# Mutations in a minibinder against the helical face of YtfE

A lone methionine lies among many charged side chains on one helical face of YtfE, the iron-sulfur cluster repair protein of Yersinia pseudotuberculosis serotype O:3. This face was the site for a 67-residue minibinder. All structures and binding outcomes here were computed, and none was measured in an assay.

Target sequence: MDYRNQSLGALAIAIPRATKLFRQHQLDFCCGGKQTLLRAANKLNLDIDALEAQLSALQTEPHSSEDWQQQPLTNLISFIISRYHDRHREQLPELVLMAEKVERVHGDKPTCPRGLAAELSAILEELTQHMYKEEQILFPMIQRGMGSQASGPIFVMEAEHDAVGQQLDVVKQLTQNVTPPEGACNTWRALYTGINEFITDLMEHIHLENNLLFPRALRGE

Starting binder: MSKTIAELLIEVLEDLVENKNGVKVDESDVKFAKAAYEQGAPGNFSPEQKERFLRLKRIALEELARQ

Modelled complex:
């Protein structure tokens, strides 16, 4: 199978467990899902043969949980809202408060993630508005069978996905790739665990929208 | 090894019950919150249960942030 010439998005759709592999290697399968595996791996100096071997092994695994390619878009939309949109709205306010505490208590330390609470708060505000537009305007259009008429709104949503992806890069910079310093207290460690969960979820969320939902909607499905 | 935010919030609620520092949290609230987190806070919550859970979470978060 020729994995290297397929896009990251297509591979992530065909091999759902590949998204963890891509995340581990910092391959941008969600916003950058149109890149081929070869081009993305070369930019990061990754061993393409090793990646292809790992993808082949994942593809032969007998247990694949969900096949969204075969389900109605209405089911995919409901899943995205309950699994990702609702979870983000619940989790981000917690992360902001925890970040505020960490910055206040550990502000004298060189490893303090100064600016993290402000960045998470900006993400919360922007992502909340983004999800509202999807839930109140775009998703109902798709559910009514009008997705082929939604290229303008979809283009805007994809641009907003790019913007939040850049904000995640700032979060990673502020937190040394979400790695708690040695000796970090329980609150600090729990904050970074929560941030890792949020980033993981957001990348899966954007992947499903950019690489599966939006293309299928545009085809009139 | 690492504690989750949920585990930290439960510990805060337990401390608030034991210290009784003017916060209206009792042992039944702690048991409710533990069960809610263990079950993944499913969508089967009644509106009243959801409001109770969010109130307890807010109380614990605010106390943790104060410390």
């Amino acid at each position: 199978m020729d994995y290297r010439n397929q896009s990251l998005g297509a591979l992530a759709i065909a091999i759902p467990r590949a998204t963890k592999l891509f995340r581990q290697h910092q391959l941008d399968f969600c916003c950058g899902g149109k890149q081929t595996l070869l081009r993305a791996a070369n930019k990061l100096n990754l061993d393409i043969d090793a990646l292809e071997a790992q993808l082949s092994a994942l593809q032969t695994e007998p247990h694949s949980s969900e096949d969204w390619q075969q389900q109605p878009l209405t089911n995919l939309i409901s899943f995205i809202i309950s699994r990702y949109h609702d979870r983000h709205r619940e989790q981000l306010p917690e992360l902001v408060l925890m970040a505020e505490k960490v910055e206040r208590v550990h502000g004298d330390k060189p490893t303090c993630p100064r600016g993290l609470a402000a960045e998470l708060s900006a993400i919360l505000e922007e992502l909340t508005q983004h999800m509202y537009k999807e839930e109140q305007i775009l998703f109902p259009m798709i559910q009514r069978g009008m997705g082929s008429q939604a290229s303008g709104p979809i283009f805007v949503m994809e641009a907003e996905h790019d913007a939040v992806g850049q904000q995640l890069d700032v979060v990673k910079q502020l937190t040394q790739n979400v790695t708690p310093p040695e000796g970090a207290c329980n609150t600090w460690r729990a904050l970074y665990t929560g941030i890792n969960e949020f980033i993981t979820d957001l990348m899966e969320h954007i992947h499903l929208e950019n690489n599966l939902l939006f293309p299928r909607a545009l085809r009139g499905e | 090894m690492s504690k989750t935010i949920a585990e930290l919030l439960i510990e805060v609620l337990e401390d608030l019950v034991e210290n009784k520092n003017g916060v209206k949290v009792d042992e039944s609230d702690v048991k409710f919150a533990k069960a809610a987190y263990e079950q993944g806070a499913p969508g089967n919550f009644s509106p009243e249960q959801k409001e109770r859970f969010l109130r307890l979470k807010r109380i614990a978060l605010e106390e943790l942030a104060r410390q």

In the binder's first helix, I5 rested on target M98 and A190, and L8 on N186 and A190. Its third helix presented K57, L61, L64 and A65 to the target stretch from E90 to R104.

## L8F

Binder L8 lay against target N186 and A190. With phenylalanine there, the mutant scored below the starting design and was dropped. The model could not place it reliably, so no contacts explained the loss.

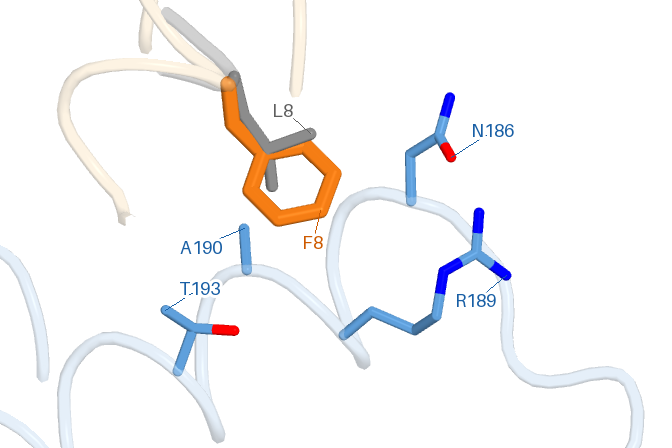
L8F beside target N186, R189, A190 and T193, with the old binder overlaid on the new pose, the old side chain gray, the new one orange and target residues blue. Throughout, dashed lines are the polar contacts of just the one model drawn; only those that persist from model to model count as bonds in the text.

## L64E

Binder L64 touched target M98 and made a backbone hydrogen bond to K101. The mutant scored level with the running best and was not kept. E64 added a salt bridge to K101 and a hydrogen bond to T187, gains perhaps offset by lost packing on M98, N186, A190 and E94.

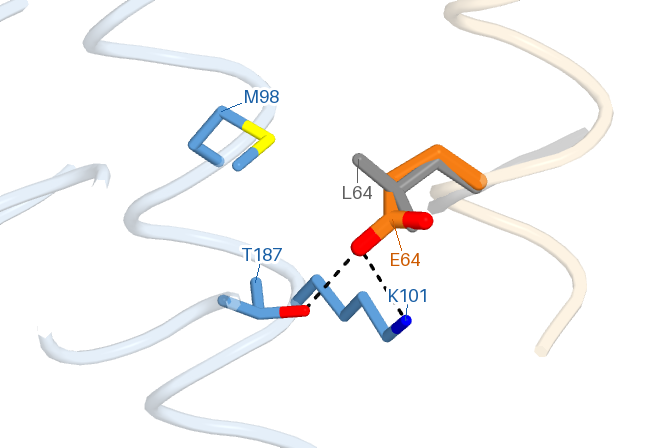
L64E with target M98, K101 and T187.

## K3R

K3, in the binder's opening loop, only grazed target N186 and A190. Arginine scored slightly below it, and lysine stayed. The mutation preserved the charge, and the uncertain pose offered no explanation.

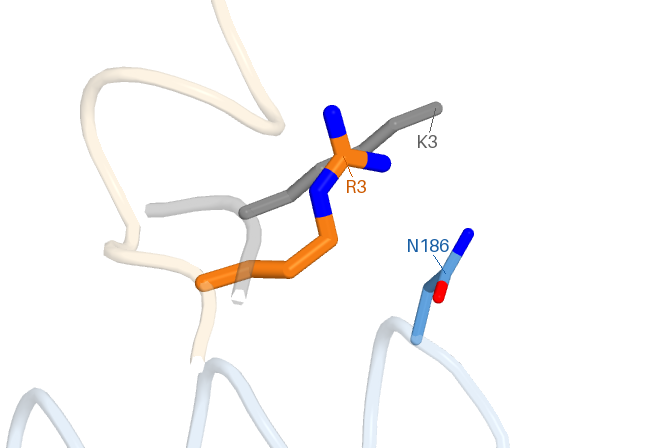
K3R near target N186.

## L8F, K31A, K57R and A65V

Binder L8 contacted target N186 and A190, while K31 in helix 2 had no stable partner. K57 formed salt bridges with target E90 and E94, and A65 a backbone hydrogen bond with R104. By the model, the mutant was about as likely to bind as the running best, which was retained.

In a shifted pose, F8 lay on target R189 and A190, and V65 on K101. R57 kept both salt bridges but approached target R87, where repulsion may have cancelled any gain.

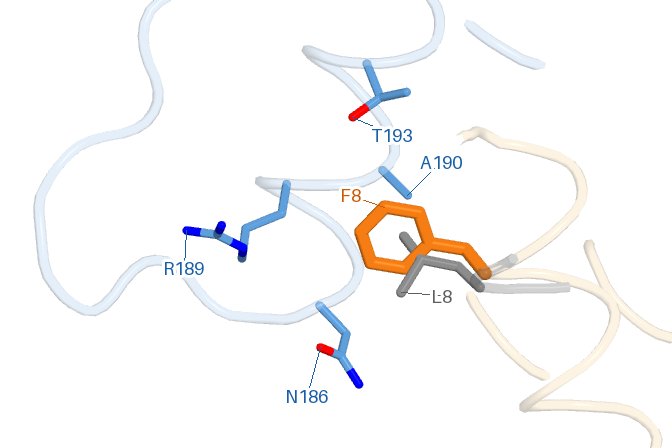
L8F with target N186, R189, A190 and T193, the old binder overlaid on the new pose.

## A65V

A65, near the end of binder helix 3, met target R104 through a backbone hydrogen bond. The mutant scored above the starting design and became the running best. V65 kept that bond and also packed against target L97, suggesting that its branched side chain covered nonpolar surface beyond alanine's reach.

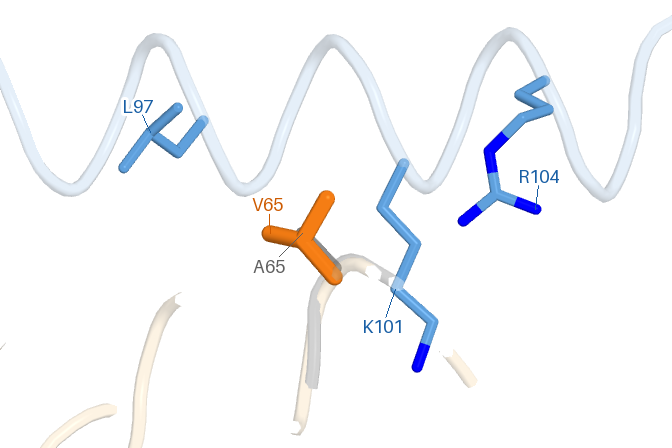
A65V with target L97, K101 and R104.

## G40E, A41D, K57R and L61V

Binder loop residues G40 and A41 made no lasting contact. K57 paired with target E90 and E94, and L61 rested on E94 and L97. The mutant scored far below the running best and was discarded. No dependable pose emerged, and the loss could not be assigned to any one mutation.

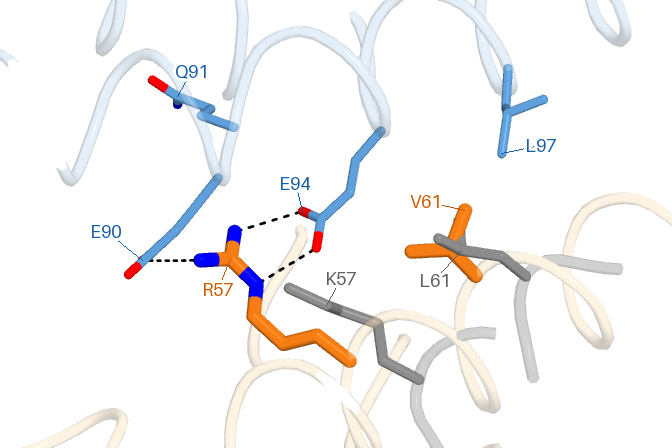
K57R and L61V with target E90, Q91, E94 and L97.

## T4I, A41S, K57R and L61V

In the binder's loops, T4 brushed target A190 and A41 was free. K57 again engaged target E90 and E94, and L61 touched E94 and L97. The model rated this mutant less likely to bind than the running best, and its placement was uncertain. It shared K57R and L61V with the preceding mutant, but neither was isolated as the cause.

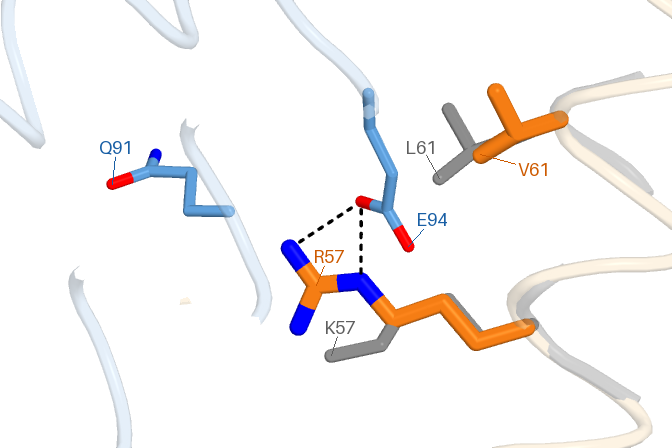
K57R and L61V with target Q91 and E94, the old binder overlaid on the new pose.

## L8F, A41D, F53Y and K57R

Binder L8 sat on target N186 and A190, and A41 had no regular partner. In helix 3, F53 skimmed target E90 while K57 bridged E90 and E94. The mutant scored far above the running best, and all four mutations were carried forward.

The pose shifted, with F8 spanning target N186, R189, A190 and T193. Y53 packed against E90 and hydrogen-bonded to it, R57 lay along both glutamates with salt bridges intact, and D41 just reached R87. Binder I5 gained target E197 and L61 gained M98, while packing on L97 was lost. Tyrosine's hydroxyl suits a carboxylate and may have settled the pose, although F53Y was never tested alone.

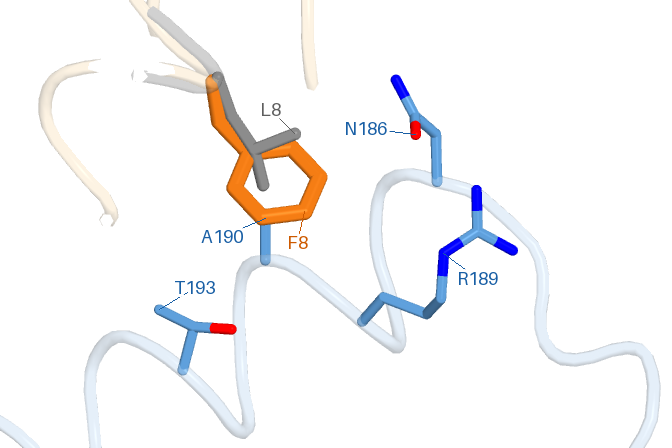
L8F against target N186, R189, A190 and T193, the old binder overlaid on the new pose.

## I5L, F8K, L61V and E63Q

Binder I5 touched target M98, A190 and E197, F8 covered the patch around A190, and L61 met E94 and M98. E63 in helix 3 had no stable contact. The mutant scored below the running best and was set aside.

L5 reached target G194, but K8 retained only A190 and T193, and V61 only E94. Target E90 lost its hydrogen bond to Y53 and its salt bridge to R57, though binder K50 supplied another. Reduced packing and a positive charge near target R189 may both have contributed.

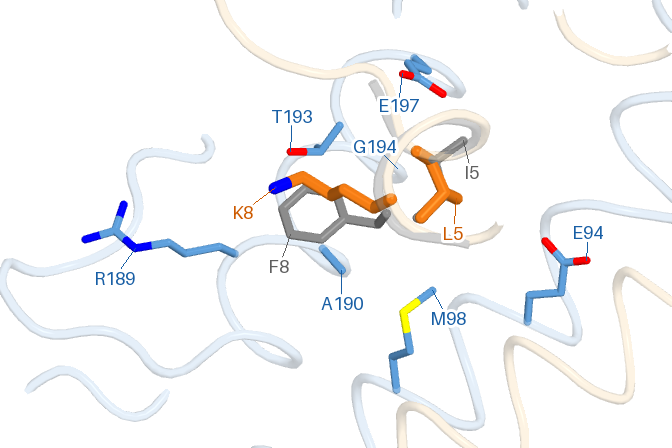
I5L and F8K with target E94, M98, R189, A190, T193, G194 and E197.

## Q49E

Q49, in binder helix 3, made no persistent contact. The mutant scored on a par with the running best, so glutamine remained. E49 also stayed off the target, which probably explains why the added charge mattered little.

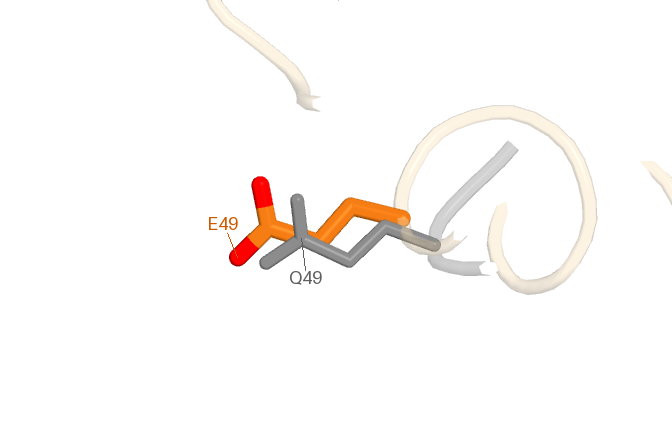
Q49E, with no target residue close enough to draw.

## F8L, R57N, L61R and L64Q

Binder F8 covered the target's A190 patch, R57 paired with E90 and E94, L61 lay on E94 and M98, and L64 made a backbone hydrogen bond to T187. By the model, this mutant was far less likely to bind than the running best. It had no reliable pose, plausibly because an aromatic ring, a paired charge and two nonpolar side chains were removed together.

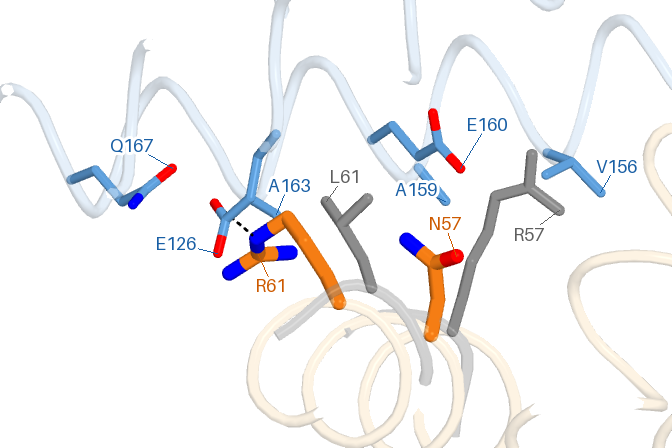
L61R and R57N with target E126, V156, A159, E160, A163 and Q167, the old binder overlaid on the new pose.

## E7D

E7, in binder helix 1, had no consistent partner on the target. Aspartate scored slightly above it and entered the running best. D7 had no such partner either, leaving the small gain unexplained.

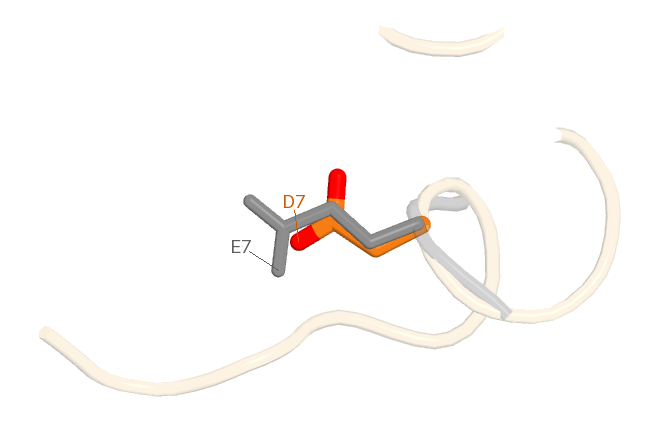
E7D, with no target residue near enough to show.

## F8Y, Q39W, V65L and R66Q

Binder F8 occupied the target's A190 patch, and V65 rested on M98 and K101. Neighbouring R66 grazed K101, and loop residue Q39 was unengaged. The mutant scored below the running best and was not retained.

L65 added target L97, while W39 and Q66 gained nothing. Y8 lost target N186, and binder Y53 lost its hydrogen bond and packing with E90. These losses may account for the decline, but the responsible mutation was unclear.

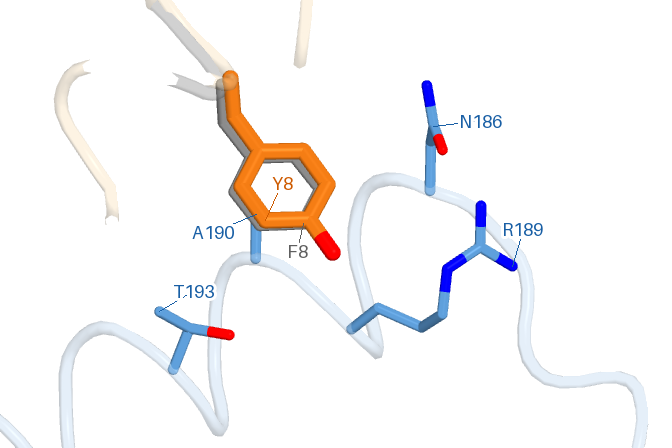
F8Y with target N186, R189, A190 and T193.

## T4H, I5V, Y53N and R57H

Binder T4 lightly touched target T193 and E197, and I5 lay on M98, A190 and E197. Y53 and R57 both held target E90, with R57 also on E94. The model judged the mutant less likely to bind, and the running best stood.

The binder moved to another surface, with H4 on target Q149, V5 on S151 and G152, and H57 on F155. Removing the glutamates' partners may have released it from the original site.

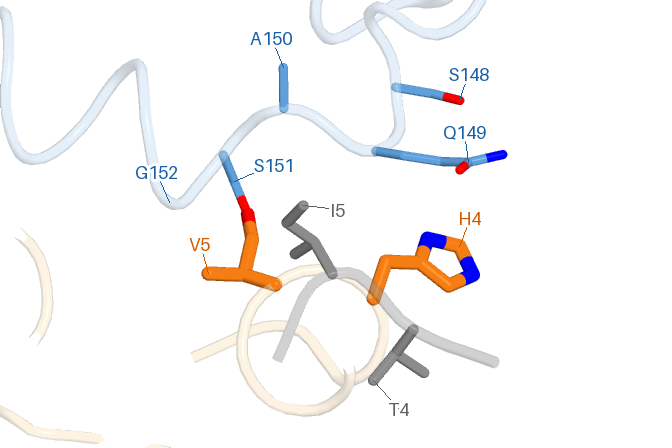
I5V and T4H with target S148, Q149, A150, S151 and G152, the old binder overlaid on the new pose.

## G40E, P42N, G43A and L61V

In the binder loop, G40 brushed target R87, while P42 and G43 made no lasting contact. L61 rested on target E94 and M98. The mutant scored above the running best and replaced it.

E40 formed backbone hydrogen bonds with target R83 and R87, and the existing D41 hydrogen-bonded to S82. N42 and A43 made only glancing contact. V61 kept both of leucine's partners, and binder L64 and V65 gained M98 and L97 respectively, though I5 left M98. The newly engaged loop was a likely source of the gain, but no mutation was isolated, and G40E and L61V had both appeared in lower-scoring mutants.

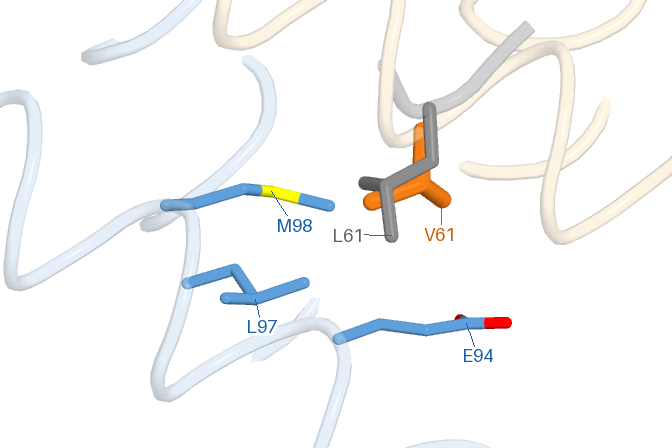
L61V with target E94, L97 and M98.

## The resulting design

The best design overall carried E7D, L8F, G40E, A41D, P42N, G43A, F53Y, K57R, L61V and A65V. It scored far above the start, with a confidently predicted interface.

Final binder: MSKTIADFLIEVLEDLVENKNGVKVDESDVKFAKAAYEQEDNANFSPEQKERYLRLRRIAVEELVRQ

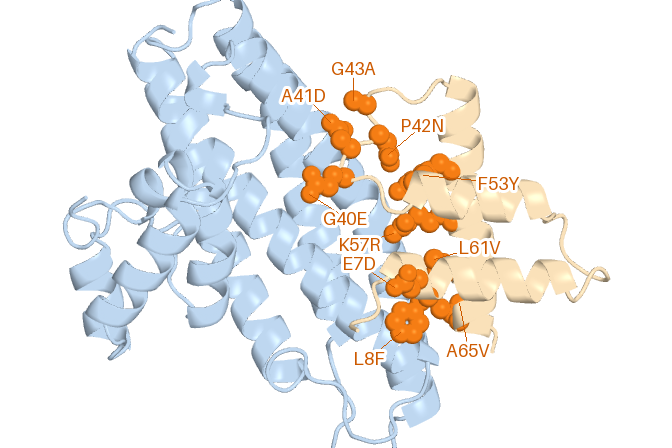
The whole final complex, with the target pale blue, the binder pale orange and side chains that differ from the start as orange spheres.

## What the predictions favored

On the target's A190 patch, the predictions favored nonpolar binder residues, isoleucine at 5 and phenylalanine at 8. That ring was favored only in combination, since alone it scored below leucine. Opposite target E90 and E94, they favored a hydrogen-bonding aromatic at 53 and a positive side chain at 57. Aliphatic residues at 61, 64 and 65 covered the area around target L97 and M98, with V65 supported by a single mutation. A polar loop at 40 and 41 added hydrogen bonds to target S82, R83 and R87.

The predictions disfavored combinations that put lysine or tyrosine at 8, shortened 53 and 57 to largely neutral residues, or made both 61 and 64 polar. Because those mutations came in groups, the cautions apply more firmly to the combinations than to any one residue.